The target is a stress-response A/B barrel domain-containing protein from Porphyromonadaceae.

Target sequence, possibly one domain of the protein: MLRHIVLFALDGFPTPGDKQRHLLRIKTSLEVLPQEINVLNSLSVRLNVNHEEEYDFLLEAEFNCEDCLKAYQDHPLHQRVIEDFVKPYLKSRACVDYIL

Starting nanobody (VHH) binder, numbered sequentially along the chain: QVQLQESGGGLVQAGGSLRLSCAASGNIYTIYYDGWYRQAPGKERELVASISIFDITNYADSVKGRFTISRDNAKNTVYLQMNSLKPEDTAVYYCAAMLPGVKRSGIYNPAAWAYWGQGTQVTVSS

The two are predicted to dock like this:
Amino acid sequence: MLRHIVLFALDGFPTPGDKQRHLLRIKTSLEVLPQEINVLNSLSVRLNVNHEEEYDFLLEAEFNCEDCLKAYQDHPLHQRVIEDFVKPYLKSRACVDYIL
Amino acid sequence: QVQLQESGGGLVQAGGSLRLSCAASGNIYTIYYDGWYRQAPGKERELVASISIFDITNYADSVKGRFTISRDNAKNTVYLQMNSLKPEDTAVYYCAAMLPGVKRSGIYNPAAWAYWGQGTQVTVSS
């Protein structure tokens, strides 16, 4: 079983309120993906409460295999979320994958 | 909590058009699907149109090509543009919101929708 952990930092919003609303929409859009993507066993998004750190949210996803992670990353709905909601504001990204 | 309020209903002649609006407030960023249902006198509620958080749309066969669902995220409003209206489109129209955790096929089941508006009457005269 493979665990996929990603930290995201976003920037470029007019107000802190606009950023918070966008983060909430990102959370919902990502967390419904297990219902849409067969190879994705689970996905959770957690917003960072430590405002002294640069990262805004953590994504945690689980797969049965490395090929499943690849298929998820290539899936049109995953790509749509990334292209429409994440990439326009992406400041930095860090990723750790590990096996349970 | 999500609060939904419909507007734009009324009386229109066959062949005419109406645009329904559904204004949403409260915890709206948790919505998975927005949808429009309708209920004619003596009939069960039926799904008219739905739009997912990914802008994927679905329509009842009876309205395909005539009705268009859309969403304006800046105004937190969902629209139903109804063109080429027929007398059989006469019904109370309800907007509704479905939360995550229900299968996509649940869009056809009224019980799967967590929040409902009060309804707006659409009457299409011959």

The structures and outcomes described here are computed predictions and have not been verified by measurement.

## Mutant 1: R104K

Between the starting design and its R104K mutant, the better predicted binder is the mutant. Arg104, in the binder's CDR3, forms a salt bridge with target Glu36. Lysine keeps that bridge and adds a backbone hydrogen bond to target Gln35. Nearby, binder Gly101 loses its backbone hydrogen bond to Gln35, while binder Pro100 comes to rest against target Thr28. The slimmer lysine may let the loop settle more comfortably while preserving the charge pair. This mutant becomes the working design.

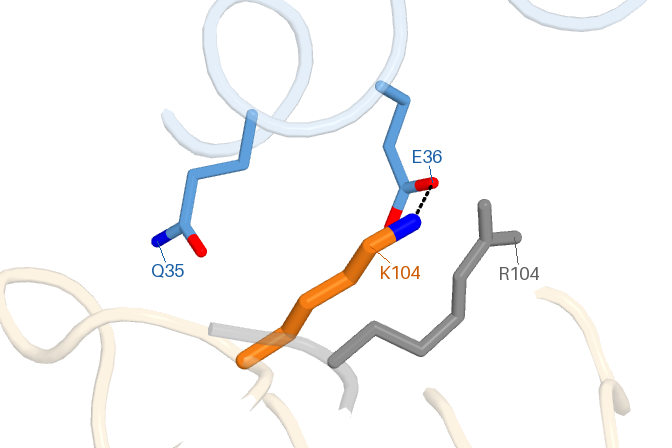
R104K beside target Gln35 and Glu36, with the old side chain in gray, the new one in orange and target residues in blue. Dashes in these pictures mark polar contacts in a single prediction; only those that persist from model to model count as bonds in the text.

## Mutant 2: D34M

With D34M, predicted association is strongly disfavored relative to the working design. Binder Asp34, in CDR1, has no stable contact with the target, yet with methionine there the complex can no longer be modelled reliably. Contacts do not explain this. One possibility is that the short, charged aspartate helps organize the binding loops in a way that a longer, nonpolar side chain cannot.

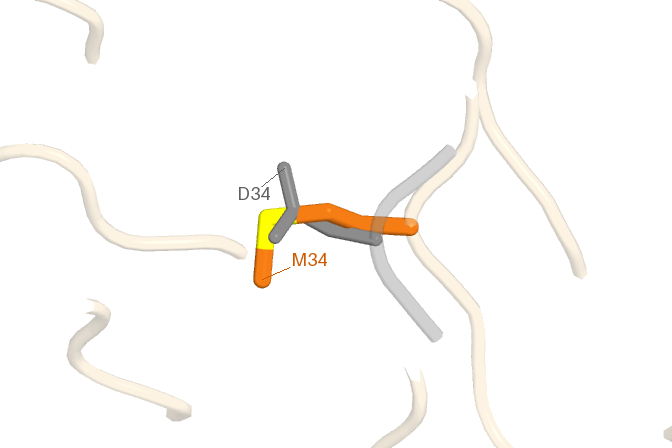
D34M, with no target residue near enough to be drawn.

## Mutant 3: Y32R

The replacement Y32R brings a large decline in predicted binding. Tyr32, in the binder's CDR1, lies against target Val32 and Gln35 and hydrogen-bonds to Glu36. The arginine mutant has no dependable binding geometry. Although arginine could in principle pair with Glu36, it lacks tyrosine's combination of a broad aromatic face and a hydroxyl held in a fixed position, which this site probably needs.

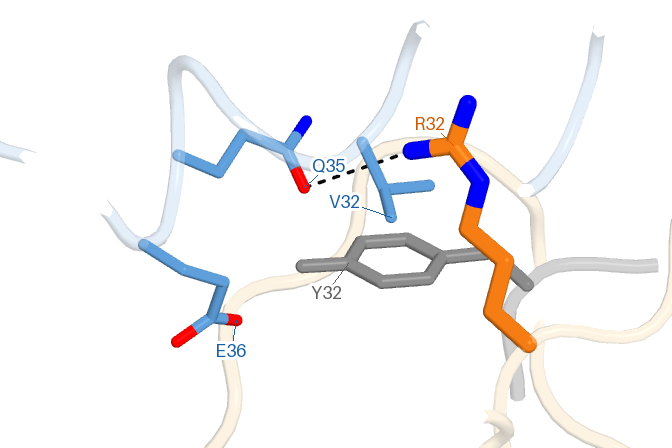
Y32R near target Val32, Gln35 and Glu36.

## Mutant 4: I31S+Y32L+P100A

The computed affinity of I31S+Y32L+P100A falls far below that of the working design. Before the replacements, binder Ile31 only grazes target Thr28, Tyr32 makes its ring contacts and hydrogen bond, and Pro100 sits against target Thr28 and Val32. Afterward, no reliable arrangement emerges. Leucine cannot hydrogen-bond to Glu36 as tyrosine does, which makes Y32L a plausible cause, but this mutant cannot separate the three replacements.

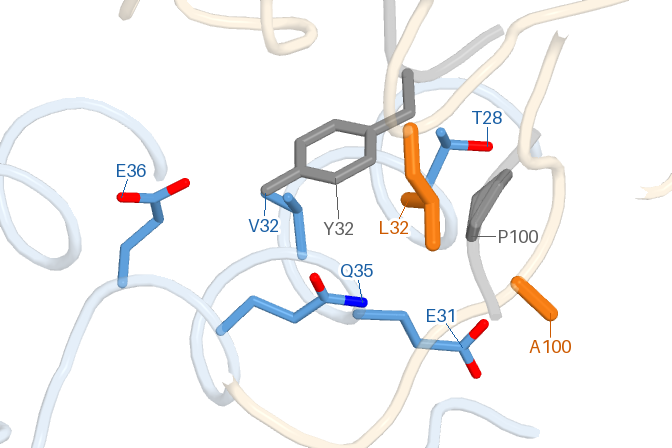
Y32L and P100A near target Thr28, Glu31, Val32, Gln35 and Glu36.

## Mutant 5: K103N

For K103N, the prediction is essentially no change in binding from the working design. Binder Lys103, in CDR3, makes only glancing contact with target Gln35, and asparagine does the same. The lysine's length and charge appear to contribute little in this setting. With nothing gained, the working design keeps Lys103.

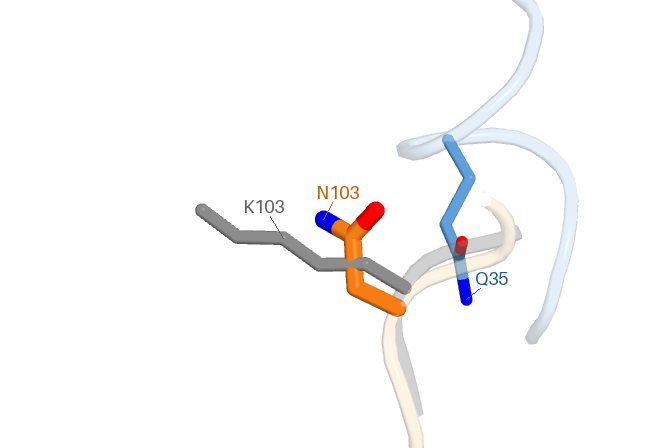
K103N beside target Gln35.

## Mutant 6: Y29L+T30F+D55H

The Y29L+T30F+D55H mutant loses a great deal of predicted affinity. In the working design's CDR1, Tyr29 rests against target Arg21 and Arg25 and makes a backbone hydrogen bond to Thr28, which binder Thr30 just brushes. Asp55, in CDR2, forms a salt bridge with target Arg80. The mutant cannot be placed on the target with confidence. It removes an aromatic ring, adds bulk next door and gives up a negative charge, and any of these could be responsible.

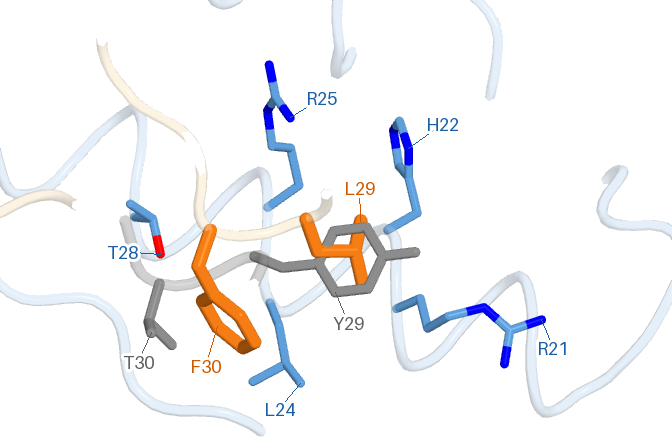
Y29L and T30F near target Arg21, His22, Leu24, Arg25 and Thr28.

## Mutant 7: F54D

Of the working design and the F54D mutant, the working design is predicted to bind far better. Phe54, in the binder's CDR2, nestles among target Ser29, Val32, Leu33, Leu77 and Val81, with a backbone hydrogen bond to Arg80. The aspartate mutant yields no trustworthy complex. This patch between helices is largely hydrophobic, so aspartate would probably leave it underfilled and pay a high price for shedding water from its charge.

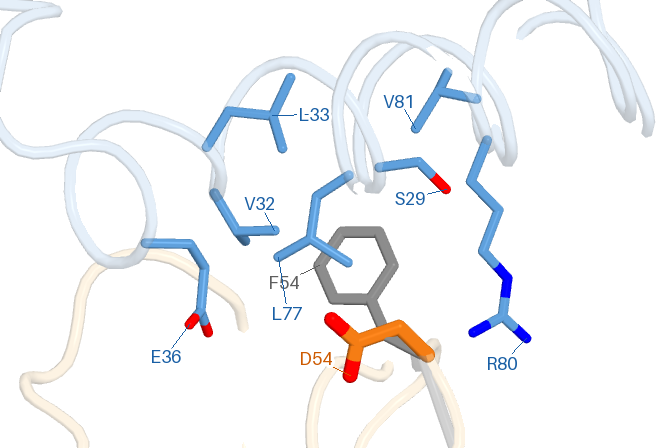
F54D, overlaid on the earlier design's pose, among target Ser29, Val32, Leu33, Glu36, Leu77, Arg80 and Val81.

## Mutant 8: F54R

For the binder carrying F54R, modelled association is much less favorable than for the working design. The phenylalanine's contacts with the hydrophobic patch again give way to an uncertain placement. Arginine is large and has a partly nonpolar stem, but it ends in a positive charge that would lie near target Arg80. Since both charges fare badly at binder position 54, the likely requirement is nonpolar bulk.

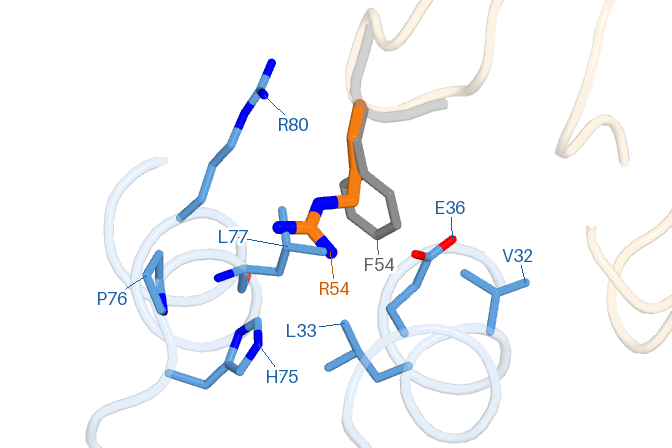
F54R, overlaid on the earlier design's pose, with target residues including Val32, Leu33, Glu36, Leu77 and Arg80.

## Mutant 9: Y29T

Making the replacement Y29T lowers predicted binding. Binder Thr29 keeps the backbone hydrogen bond to target Thr28, as main-chain interactions often survive a replacement, but it contacts Leu24 where tyrosine lay against Arg21 and Arg25. The effects spread: binder Asp55 loses its salt bridge with Arg80, Pro100 leaves Thr28, and Lys104 loses its backbone hydrogen bond to Gln35, while Gly101 regains its own. Aromatic rings pack well against arginine side chains, and this one may steady the orientation of the whole nanobody.

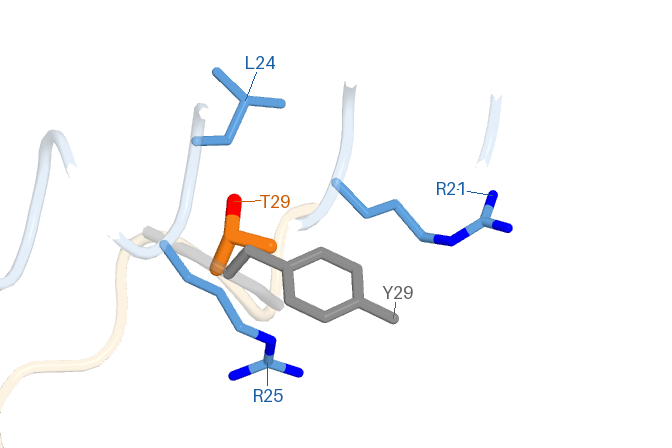
Y29T near target Arg21, Leu24 and Arg25.

## Mutant 10: D55K+P100L+K104H

In silico, the affinity of D55K+P100L+K104H drops steeply relative to the working design. The replacements affect the salt bridge from binder Asp55 to target Arg80, the fit of Pro100 against Thr28 and Val32, and the bonds from Lys104 to Gln35 and Glu36. No convincing complex remains. Lysine at 55 would face a like charge, leucine may crowd the helix, and a mostly neutral histidine is a weak partner for glutamate. Their separate costs are unknown.

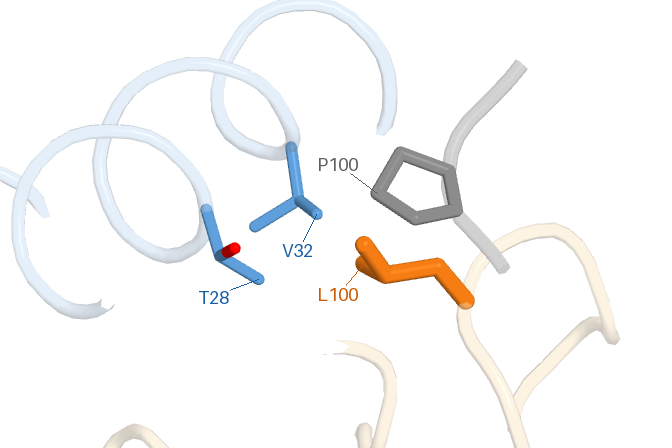
P100L beside target Thr28 and Val32.

## Mutant 11: P100A

P100A on its own is a predicted improvement on the working design. Binder Pro100 contacts target Thr28 and Val32, whereas alanine retains only Thr28, so added contact does not explain the gain. Proline restricts the backbone, and alanine may allow CDR3 a less strained shape. The result also suggests that the decline in mutant 4 owes more to its CDR1 replacements. The working design now carries R104K+P100A.

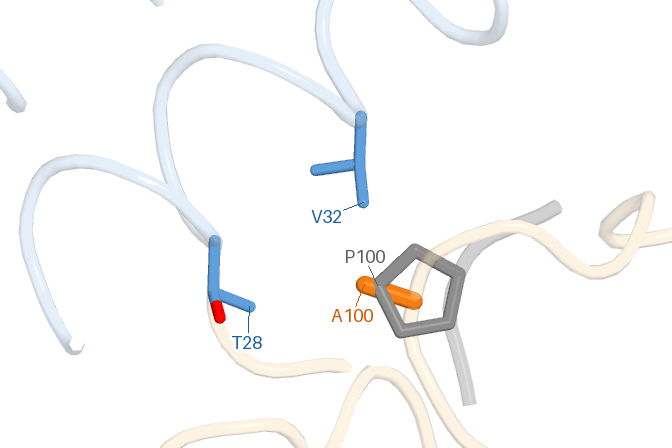
P100A beside target Thr28 and Val32.

## Mutant 12: T30D+G101N+K103N

With T30D+G101N+K103N, the binder is expected to lose much of its affinity. Binder Thr30 and Lys103 only skim target Thr28 and Gln35, respectively, and Gly101 has no persistent contact, yet the mutant has no well-defined binding mode. The old contacts offer little explanation. Glycine permits backbone angles and close approaches that are harder for other residues, so G101N might disturb CDR3, although it is not tested alone.

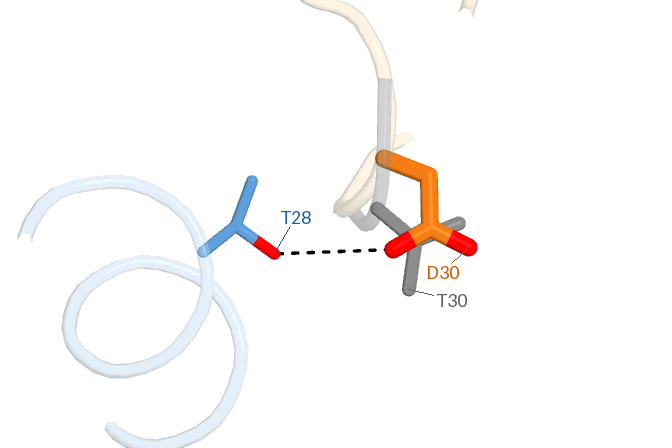
T30D beside target Thr28.

## Mutant 13: Y29I+Y32M+D55Q

Compared with Y29I+Y32M+D55Q, the working design is by far the better predicted binder. The mutant gives up binder Tyr29 against target Arg21 and Arg25, Tyr32 against Val32, Gln35 and Glu36, and the charge that pairs Asp55 with Arg80. Its position on the target is unresolved. Isoleucine and methionine are hydrophobic and glutamine can hydrogen-bond, but together they apparently cannot stand in for the rings and the acid.

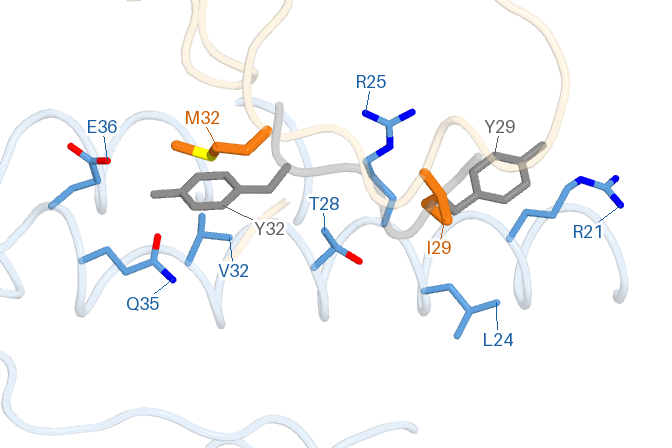
Y29I and Y32M with target residues including Arg21, Arg25, Thr28, Val32, Gln35 and Glu36.

## Mutant 14: K103N

When K103N is made in the working design that includes Ala100, predicted association is less favorable. Binder Lys103 and Asn103 each make only marginal contact with target Gln35, so contacts do not account for the decline. The same replacement is neutral in mutant 5, where the loop has Pro100. Its effect may depend on the rest of CDR3, or the difference may partly reflect variability in the predictions.

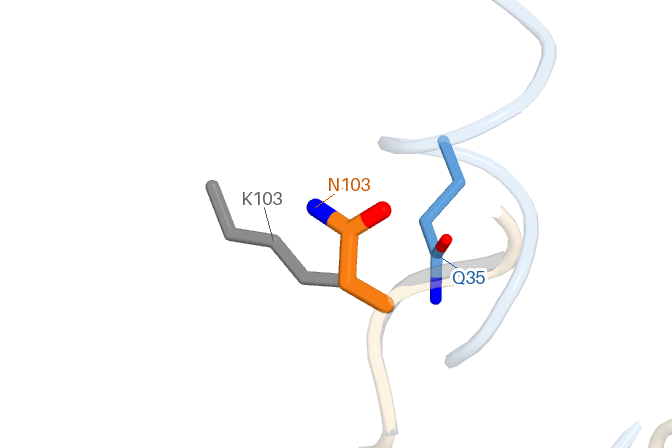
K103N next to target Gln35.

## Mutant 15: T30D+K103N+Y108W

The combination T30D+K103N+Y108W improves predicted binding. Binder Asp30 grazes target Thr28 as threonine did, and Asn103 remains at the fringe of Gln35. In CDR3, neither Tyr108 nor Trp108 holds a steady target contact, and Ala100 loses its contact with Thr28. The contacts therefore leave the gain unexplained.

Aspartate might suit the positive neighborhood of target Arg21 and Arg25, and tryptophan might support the loop, but neither is tested alone. Since mutant 12 also contains T30D+K103N, suspicion there falls more heavily on G101N, unless Trp108 is compensating here. All three replacements enter the working design.

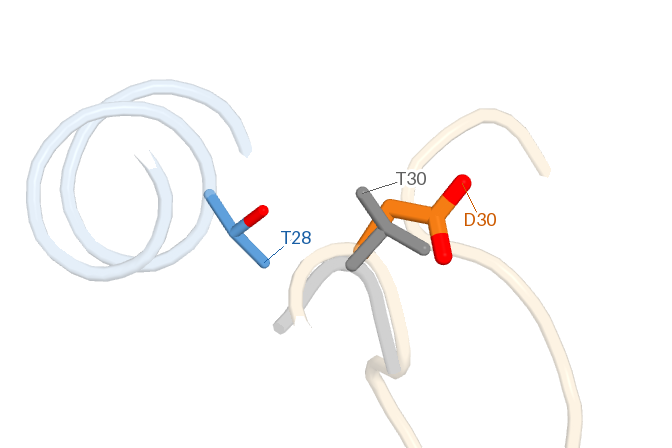
T30D next to target Thr28.

## Mutant 16: Y32H

The modelled affinity of the Y32H mutant is far lower than the working design's. Binder His32 still rests against target Val32, but tyrosine's contact with Gln35 and its hydrogen bond to Glu36 are gone. Histidine is aromatic and can hydrogen-bond, so the problem is probably reach: its smaller ring cannot put a polar group where tyrosine puts its hydroxyl.

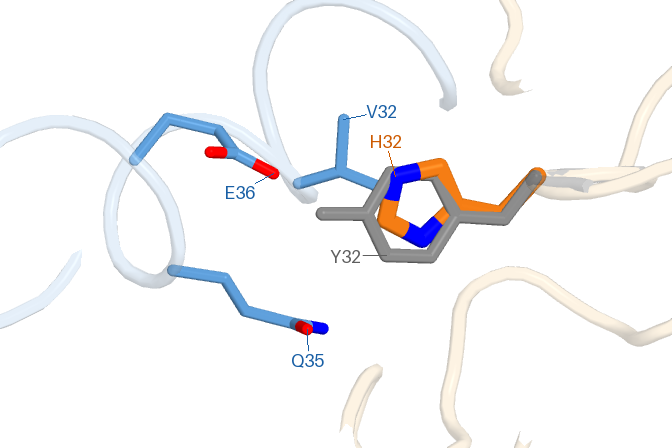
Y32H near target Val32, Gln35 and Glu36.

## Mutant 17: Y33I

Y33I is predicted to be a large step down in binding from the working design. Binder Tyr33, in CDR1, has only a slight contact with target Glu36, yet the isoleucine mutant cannot be positioned reliably. So little contact hardly explains the loss. The ring may brace the neighboring binding loops in a way that a shorter, branched side chain cannot.

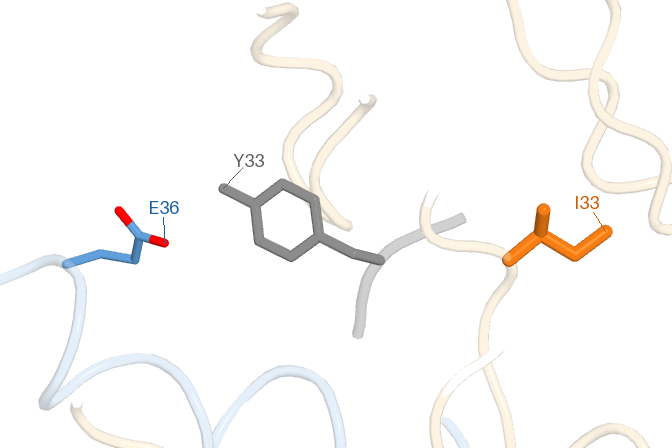
Y33I, overlaid on the earlier design's pose, near target Glu36.

## What the predictions favor

The best design overall is mutant 15, which carries T30D+P100A+K103N+R104K+Y108W relative to the start. It is predicted to bind far better than the starting nanobody, and its interface is modelled with confidence.

Final sequence: QVQLQESGGGLVQAGGSLRLSCAASGNIYDIYYDGWYRQAPGKERELVASISIFDITNYADSVKGRFTISRDNAKNTVYLQMNSLKPEDTAVYYCAAMLAGVNKSGIWNPAAWAYWGQGTQVTVSS

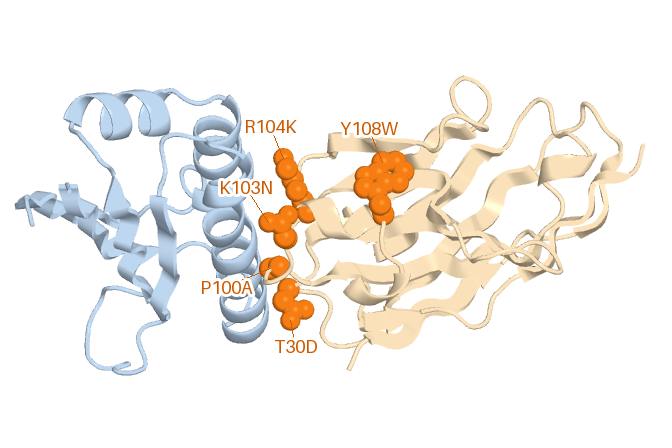
The whole final complex, with the target in pale blue, the binder in pale orange and side chains that differ from the start as orange spheres.

On this helical surface, the predictions favor a binder built around aromatic side chains. Position 54 calls for a large nonpolar residue such as phenylalanine, to meet target Val32, Leu33, Leu77 and Val81, with binder Ile53 alongside against Thr28 and Ser29. Position 32 favors tyrosine, which both covers target Val32 and Gln35 and reaches Glu36. At position 29, tyrosine lies against target Arg21, Leu24 and Arg25 and does better than threonine.

Complementary charges flank this core. Binder Asp55 pairs with target Arg80, though it is only ever replaced alongside other residues. Lysine is preferred to arginine at binder position 104, opposite Glu36. Backbone hydrogen bonds from binder Val102 and Lys104 hold CDR3 against target Gln35, and alanine is favored over proline at position 100.

The predictions argue against charge at binder position 54, against shrinking Tyr29, and against substitutes for Tyr32 that lack its ring or its reach. They also favor keeping binder Tyr33, Asp34 and, less certainly, Gly101, which hardly meet the target but may hold the binding loops in shape.